# Substitutions in an antibody Fv designed against Cas2

The starting design is an antibody Fv modelled against a mostly helical face of Cas2, a CRISPR-associated endoribonuclease from Pyrodictiaceae. Every structure and binding effect here is a computed estimate, presumably sensible but never measured.

Target: MIVIVAYDISDDYKRDRAAKLLLSMGFQRIQRSLYAARGGREKARQVAAALKRIIDPVTDRVDIILVHDHTWETRIVIGEGANIPGAKPKPGVTLA

Starting design: VH: QVQLQQSGGGLVQPGGSMKIFCAASGFLSGFYAMDWVRQSPEKGLEWVAEIFMKGFSYETYYAESVKGRFTITRDDSKSRMSLQMNSLRAEDTGIYYCSGWDDDLGYWGQGTTVTVSS VL: DIQLTQTPLSLPVSLGDQASISCRSSQSLGDPSLNNALHWYLQKPGQSPKLLIYKASNRASGVPDRFSGSGSGTDFTLKISSVEAEDLGVYFCSQSFSFLTFGGGTKLEIK

The predicted pose of the binder on its target:
Amino acid sequence: MIVIVAYDISDDYKRDRAAKLLLSMGFQRIQRSLYAARGGREKARQVAAALKRIIDPVTDRVDIILVHDHTWETRIVIGEGANIPGAKPKPGVTLA
Amino acid sequence: QVQLQQSGGGLVQPGGSMKIFCAASGFLSGFYAMDWVRQSPEKGLEWVAEIFMKGFSYETYYAESVKGRFTITRDDSKSRMSLQMNSLRAEDTGIYYCSGWDDDLGYWGQGTTVTVSS
Amino acid sequence: DIQLTQTPLSLPVSLGDQASISCRSSQSLGDPSLNNALHWYLQKPGQSPKLLIYKASNRASGVPDRFSGSGSGTDFTLKISSVEAEDLGVYFCSQSFSFLTFGGGTKLEIK
């Protein structure tokens, strides 16, 4: 299972804190506000509880999505994303 | 200044039920989360349950050891939180503290003792 | 869950000594610039835990300046520059980064 976290956080301080929280929990940065890590329902619940301690429930939104490994591994990726801070290189086309 | 006052507790037989309460002297709606934490000589301080504010639909979380047996509830209009404990076991014995979180600061109640014994 | 390991478990002191208590986290509790979610409590017999230090280094209201907290990431320290009789008891670290967890405690006691 792969845990995917997408967020829209208005406040710059809270947004930076959320990014650092996800990195400290072993998430990989896929896009500026999109993170993924190996894990199941328990990891997703832990992330949800932790992010609730950061975000504003009126102005902010977080979606947490669980997918099977195969679904994630076969995702279509377009563009290199060279300007995404700390993101890993695009997966090779032979494995994509 | 917010103070948390606990009530309930006491002696109960294994398999029994009990409800404990946590009341605030001030306004509860400032707490984004409220928790129950228990303390025993065997396990020290152990998190039990958490309930989030209205903005998060009062979502609840439970420690695996109590899941399905305990129910945390929160009534902001009465400035009160409660823990319903069913199917009590000897290992549930301890001092139960409520806490409320305002940003990163935790406010704690005085504790109430729950004893599960024949 | 985030595990917190406290050392030592028991710390015998004489009044006036400096005391130092360590808390190590199984994972990072945040960036120093964003205040770590690591807190220190003192519990005296028959009482609830009482907040001493929040966000690693901030003294709670009414806490004497002989108490100081430091550290970041995974390694945190509580120091008491000169122990007084009222400081005796059990010290706990706690994290609020995710679900609450607690260290095993450090008993500060007279030699």

Numbering runs sequentially along each chain, without an antibody scheme. On the heavy side, Y32 and E50 meet target R53, while E59 and Y61 make polar contacts with target K52. Heavy F52 lies against target A49 and K52, heavy F56 reaches target I55 and P57, and heavy D104 pairs with target R17. On the light side, F97 rests on target L21, F99 on target Q46 and A49, and L34 on target Y13 and D16.

## Heavy E to Y at position 59, light Q to Y at 27, light F to D at 99

Once these substitutions are made, the predicted interaction is severely undermined. In the starting design, heavy E59 forms a salt bridge with target K52, light Q27 grazes target S24 and M25, and light F99 covers target Q46 and A49. The candidate cannot be placed reliably. Losing a charge pair and swapping a packed ring for a carboxylate could both hurt, but their effects cannot be separated.

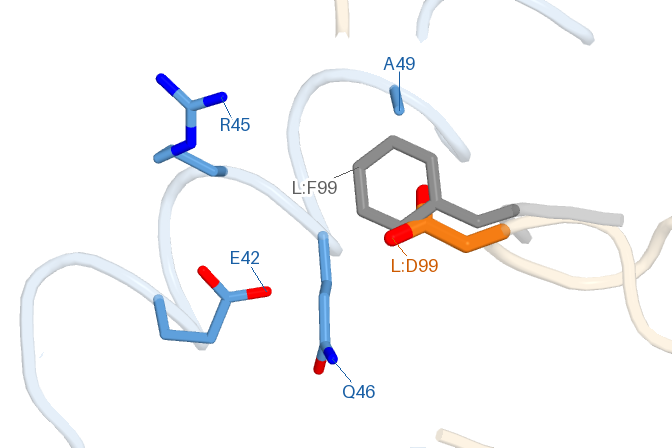
Light F to D at position 99, laid onto the earlier pose, with the old side chain gray, the new one orange, and target E42, R45, Q46 and A49 blue. Here and below, any dashes link polar atoms that lie close in one sampled model; the text follows the consensus of the predictions, so the two can differ.

## Heavy Y to D at position 32

This candidate is predicted to be a worse binder than the starting design, which remains the best so far. Heavy Y32 both hydrogen bonds to target R53 and lies against it, and with aspartate no dependable binding geometry emerges. An acid near arginine sounds attractive, but this short side chain may lack the necessary reach.

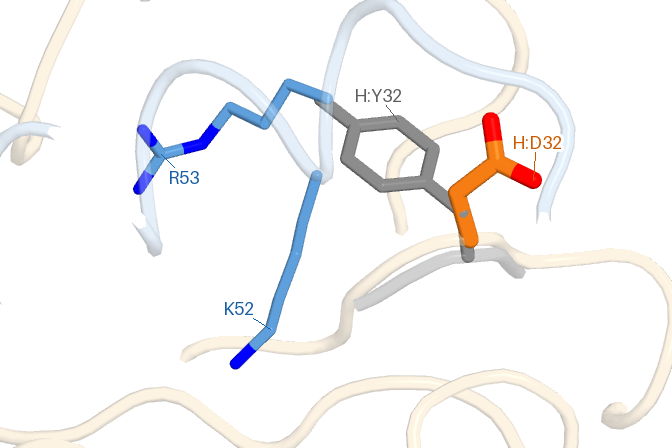
Heavy Y to D at position 32, beside target K52 and R53.

## Heavy F to R at position 52

In silico, affinity falls sharply relative to the starting design. The heavy F52 ring sits against target A49 and K52, whereas the arginine candidate finds no convincing placement. An alanine methyl and a lysine's hydrocarbon stem suit a nonpolar partner. Arginine probably spoils that fit while bringing positive charge toward target K52 and R53.

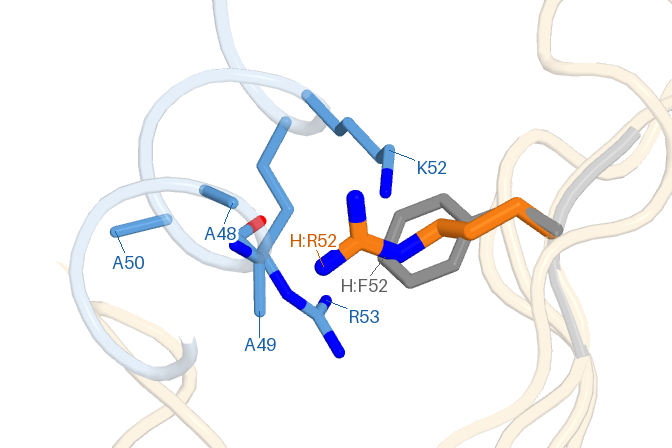
Heavy F to R at position 52, laid onto the earlier pose near target A49, K52 and R53.

## Heavy F to K at position 56, light D to W at 31, light S to T at 33

With these substitutions, the modelled interaction is much weaker than in the starting design, and the binding orientation becomes uncertain. Heavy F56 normally nestles against target K52, I55 and P57, while light D31 and S33 only brush target K20. Putting lysine on a largely nonpolar patch beside another lysine is a plausible cause, though the light substitutions may contribute.

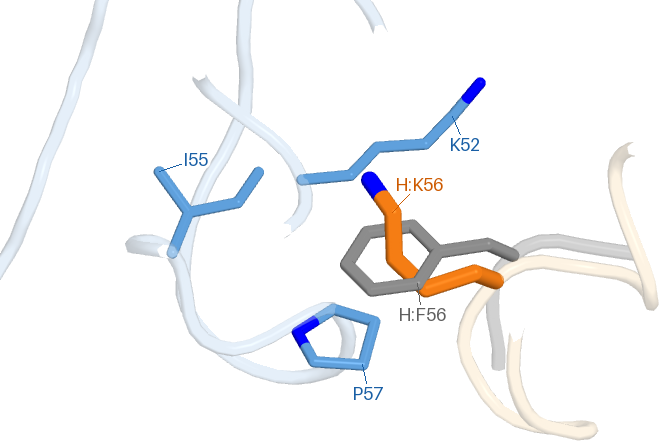
Heavy F to K at position 56, laid onto the earlier pose by target K52, I55 and P57.

## Light N to P at position 35

This candidate is expected to bind about as well as the starting design. Light N35 has no lasting contact with the target, and proline only skims target Y13. The loop seems to tolerate a more constrained backbone here without gaining from it, and the substitution is not kept.

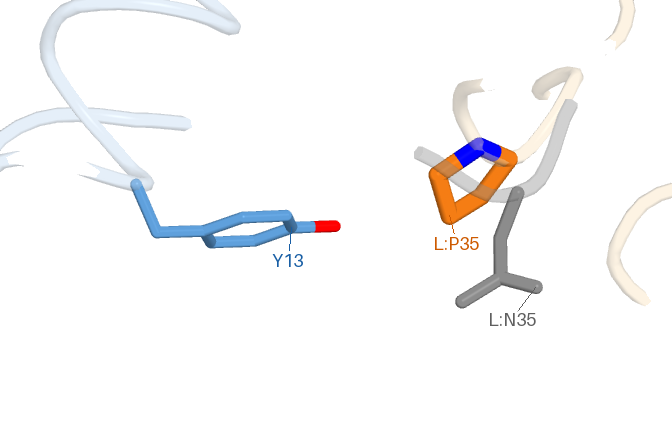
Light N to P at position 35, near target Y13.

## Light F to L at position 97

Computed affinity improves over the starting design, making this the best design so far. Both side chains at this CDR-L3 position rest against target L21, so the contacts alone do not explain the gain. Leucine keeps the hydrophobic character and may simply fit more comfortably than a larger, rigid ring.

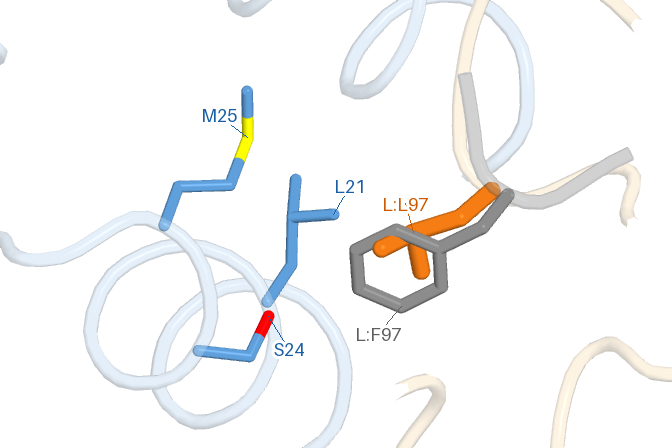
Light F to L at position 97, with target L21, S24 and M25.

## Heavy G to Y at position 55, light S to E at 28, light F to I at 99

Once these are added to the light L97 design, the predicted interaction is badly weakened. Beforehand, heavy G55 just reaches target P57, light S28 sits against target S24, and light F99 spans target R45, Q46 and A49. Afterward there is no trustworthy arrangement to inspect. Larger residues could crowd the two small positions, and branched isoleucine may cover the helix less well than a ring.

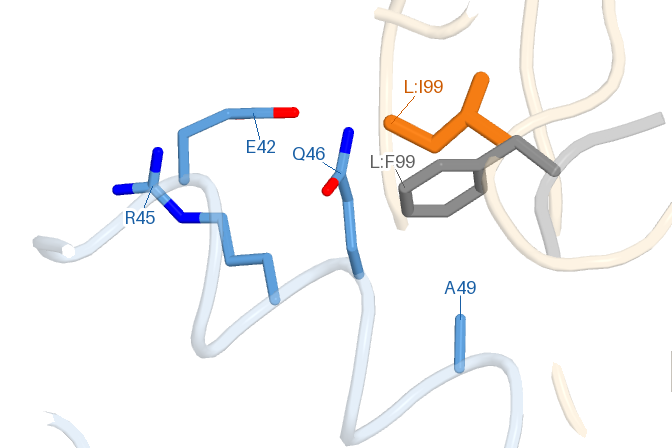
Light F to I at position 99, with target E42, R45, Q46 and A49.

## Light F to L at position 99

This candidate is predicted to be a far worse binder than the best design so far. Without the light F99 ring across target R45, Q46 and A49, the Fv has no well-defined placement. Because the substitution comes alone, it suggests that hydrophobicity is not enough here. This stretch of helix appears to need a broad, flat face, even though the same exchange helps at light position 97.

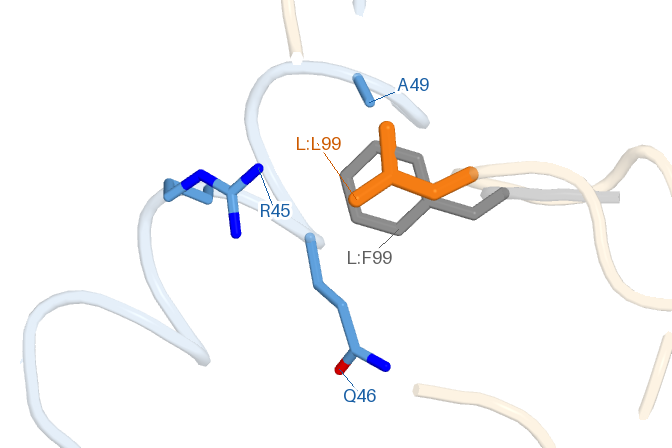
Light F to L at position 99, beside target R45, Q46 and A49.

## Light S to E at position 28, L to G at 34, S to P at 98

In silico, affinity drops far below that of the best design so far, and the docking is unresolved. Before the change, light S28 contacts target S24, light L34 leans on target K20, and light S98 hydrogen bonds to the backbone of target Q46. Glycine removes a packing surface, proline cannot donate a hydrogen bond, and glutamate adds bulk and charge. Any of these could matter.

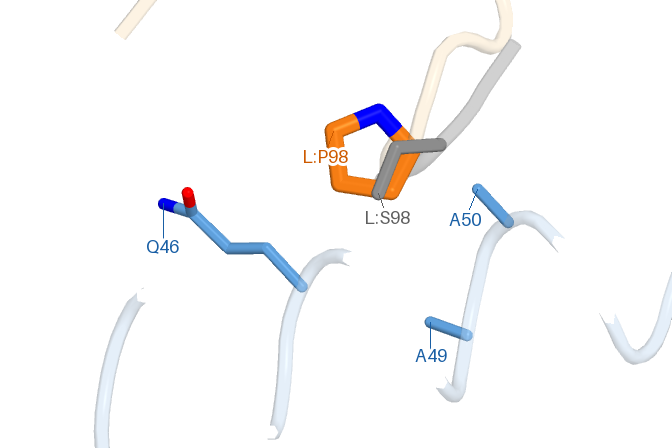
Light S to P at position 98, with target Q46, A49 and A50.

## Heavy F to N at position 56

With asparagine in place, the modelled interaction is greatly undermined relative to the best design so far. Heavy F56 covers target K52, I55 and P57, and its replacement leaves no credible bound arrangement. A small polar amide is probably a poor match for those hydrocarbon surfaces, a reading that also fits the earlier candidate carrying lysine here.

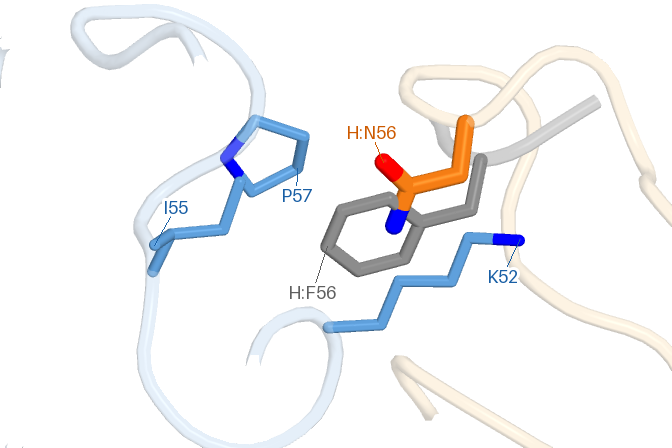
Heavy F to N at position 56, by target K52, I55 and P57.

## Heavy Y to R at position 32

This candidate is predicted to be a better binder than the best design so far, and heavy R32 is carried forward with light L97. Tyrosine hydrogen bonds to target R53 and lies against it. Arginine keeps that packing and hydrogen bonds to the backbone of target K52, R53 and I55.

Carbonyls at the end of a helix are good partners for a long side chain rich in hydrogen bond donors. That likely outweighs the nearby positive charge of target K14, and it is something the aspartate tried earlier cannot offer.

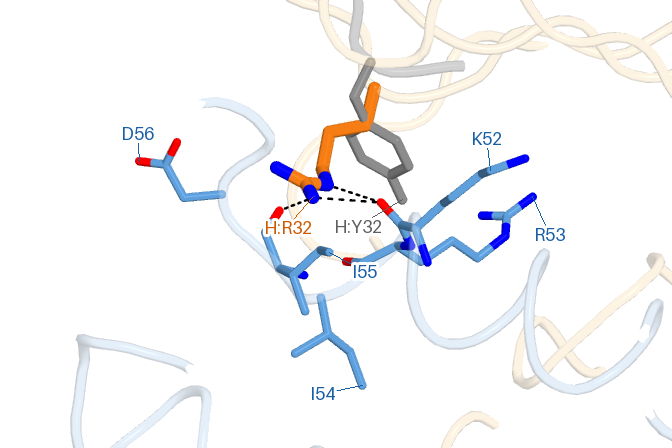
Heavy Y to R at position 32, with target K52, R53, I54, I55 and D56.

## Heavy W to L at position 101

Computed affinity is on par with the best design so far, so tryptophan stays. Either residue at this CDR-H3 position makes only glancing contact with target R53. Elsewhere, target R53 gains a hydrogen bond with the light S98 backbone and loses a salt bridge with heavy D35, changes that may roughly cancel.

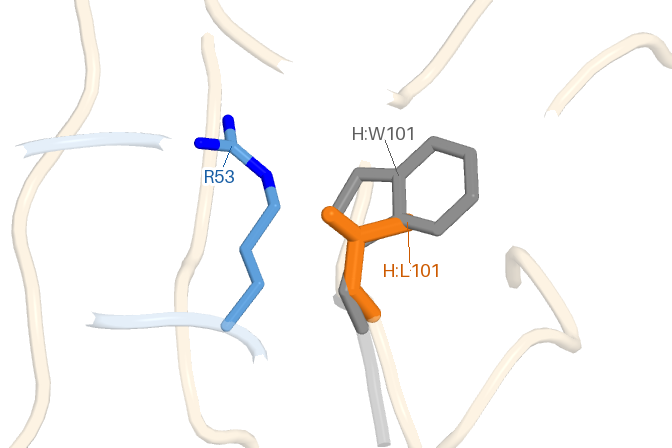
Heavy W to L at position 101, near target R53.

## Light P to S at position 32

Once this substitution is made, the predicted interaction is preserved at about the level of the best design so far. Neither proline nor serine contacts the target consistently from this CDR-L1 position, which fits the neutral result. Proline is retained.

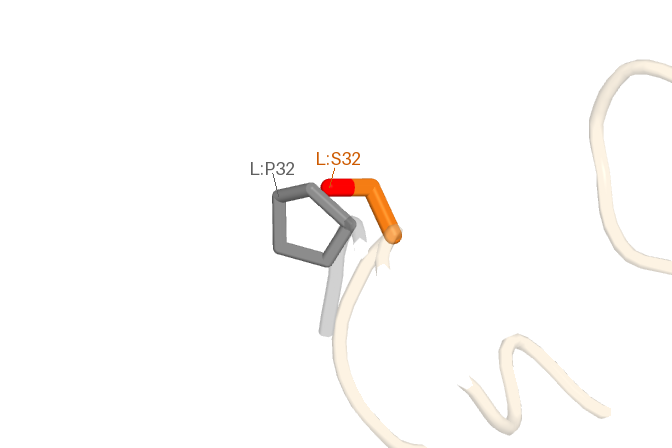
Light P to S at position 32, with no target residue close enough to be drawn.

## Heavy F to Y at position 56, heavy W to E at 101, light F to L at 99

This candidate is expected to bind far worse than the best design so far, and its position on the target is uncertain. It alters the heavy ring on target K52, I55 and P57, the marginal heavy contact with target R53, and the light ring on target R45, Q46 and A49. Leucine at light position 99 is already very costly alone and could suffice, so little can be concluded about either heavy substitution.

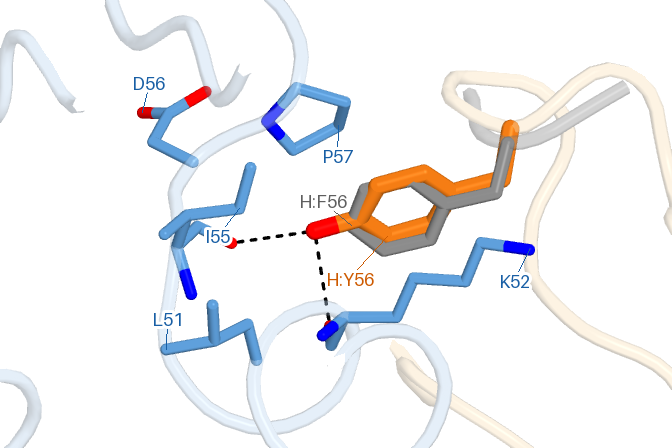
Heavy F to Y at position 56, with target residues including K52, I55 and P57.

## Heavy A to S at position 33, heavy G to Y at 106, light A to P at 37

In silico, affinity improves over the best design so far, and all three substitutions are kept. The direct changes are small: heavy position 33 gives up a faint contact with target R53, heavy Y106 picks one up, and light position 37 has no regular contact before or after.

Elsewhere, heavy M53 now settles against target P57. Heavy R32 is no longer close to the like charge of target K14, but loses its hydrogen bond to the target R53 backbone. The salt bridge from heavy D35 to target R53 also goes. A subtle shift in the loops may explain the net gain, and no single substitution can take the credit.

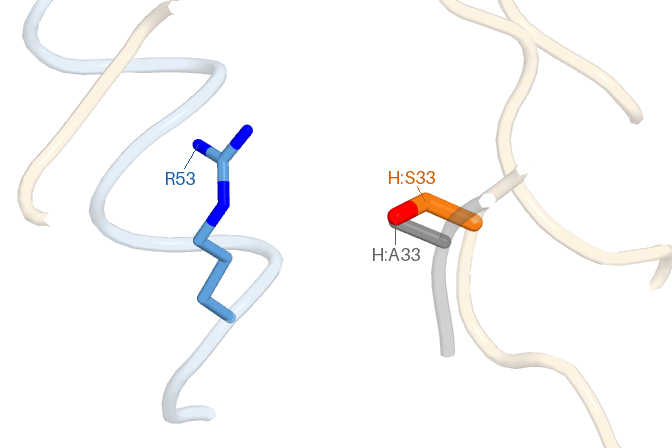
Heavy A to S at position 33, near target R53.

## Heavy G to F at position 55, heavy D to Y at 103, light L to G at 97

With these substitutions, the modelled interaction is far weaker than in the best design so far, with no reliable fit to the target. Heavy G55 and D103 originally just graze target P57 and R53, respectively, while light L97 rests on target L21. Glycine strips away that hydrophobic side chain, and the new rings may crowd the interface, but the blame cannot be divided.

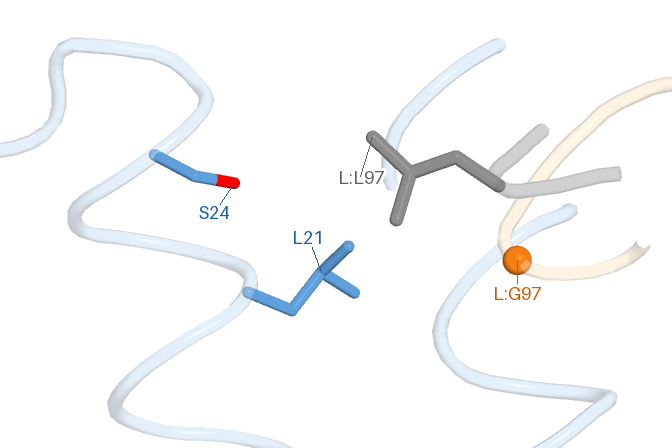
Light L to G at position 97, beside target L21 and S24.

## Heavy R to F at position 32

This candidate is predicted to be a much worse binder than the best design so far, so arginine stays. Heavy R32 hydrogen bonds to the backbone of target K52 and I55, whereas phenylalanine holds no persistent contact. Taken with the tyrosine and aspartate results, this suggests that the position needs both reach and a hydrogen bond donor.

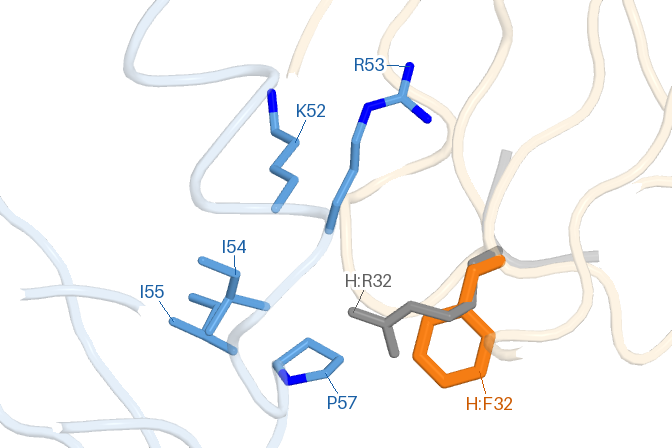
Heavy R to F at position 32, with target K52, R53, I54, I55 and P57.

## The final design and what this target favors

The best design overall carries light F to L at position 97 and A to P at 37, with heavy Y to R at 32, A to S at 33 and G to Y at 106. Its predicted binding is far better than that of the starting design, although the modelled interface is only moderately certain.

Final design: VH: QVQLQQSGGGLVQPGGSMKIFCAASGFLSGFRSMDWVRQSPEKGLEWVAEIFMKGFSYETYYAESVKGRFTITRDDSKSRMSLQMNSLRAEDTGIYYCSGWDDDLYYWGQGTTVTVSS VL: DIQLTQTPLSLPVSLGDQASISCRSSQSLGDPSLNNPLHWYLQKPGQSPKLLIYKASNRASGVPDRFSGSGSGTDFTLKISSVEAEDLGVYFCSQSLSFLTFGGGTKLEIK

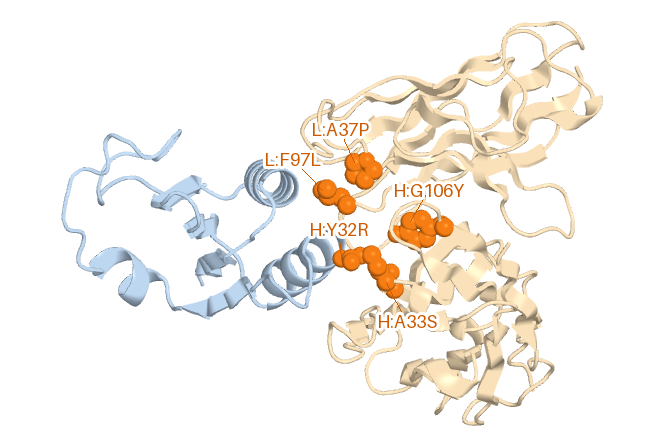
The whole final complex, with the target pale blue, the binder pale orange, and side chains that differ from the start as orange spheres.

The predictions favor phenylalanine at three sites: heavy 52 against target A49 and K52, heavy 56 against target K52, I55 and P57, and light 99 across target R45, Q46 and A49. Against target L21, they prefer leucine to phenylalanine at light 97. At heavy 32 they favor a long hydrogen bond donor, with arginine the best of those tried for engaging the target backbone at the helix end.

Heavy E50 and E59 keep their salt bridges to target R53 and K52, respectively, and light S98 hydrogen bonds to target Q46 and R53, though none of these is tested alone. Heavy S33, heavy Y106 and light P37 are supported only as a set.

The modelled results argue against charged or small polar replacements for the heavy rings, leucine at light 99, and side chains that cannot donate a hydrogen bond at heavy 32. Although this face of Cas2 is rich in basic residues, it appears to reward close nonpolar packing and well-placed backbone hydrogen bonds more than added negative charge.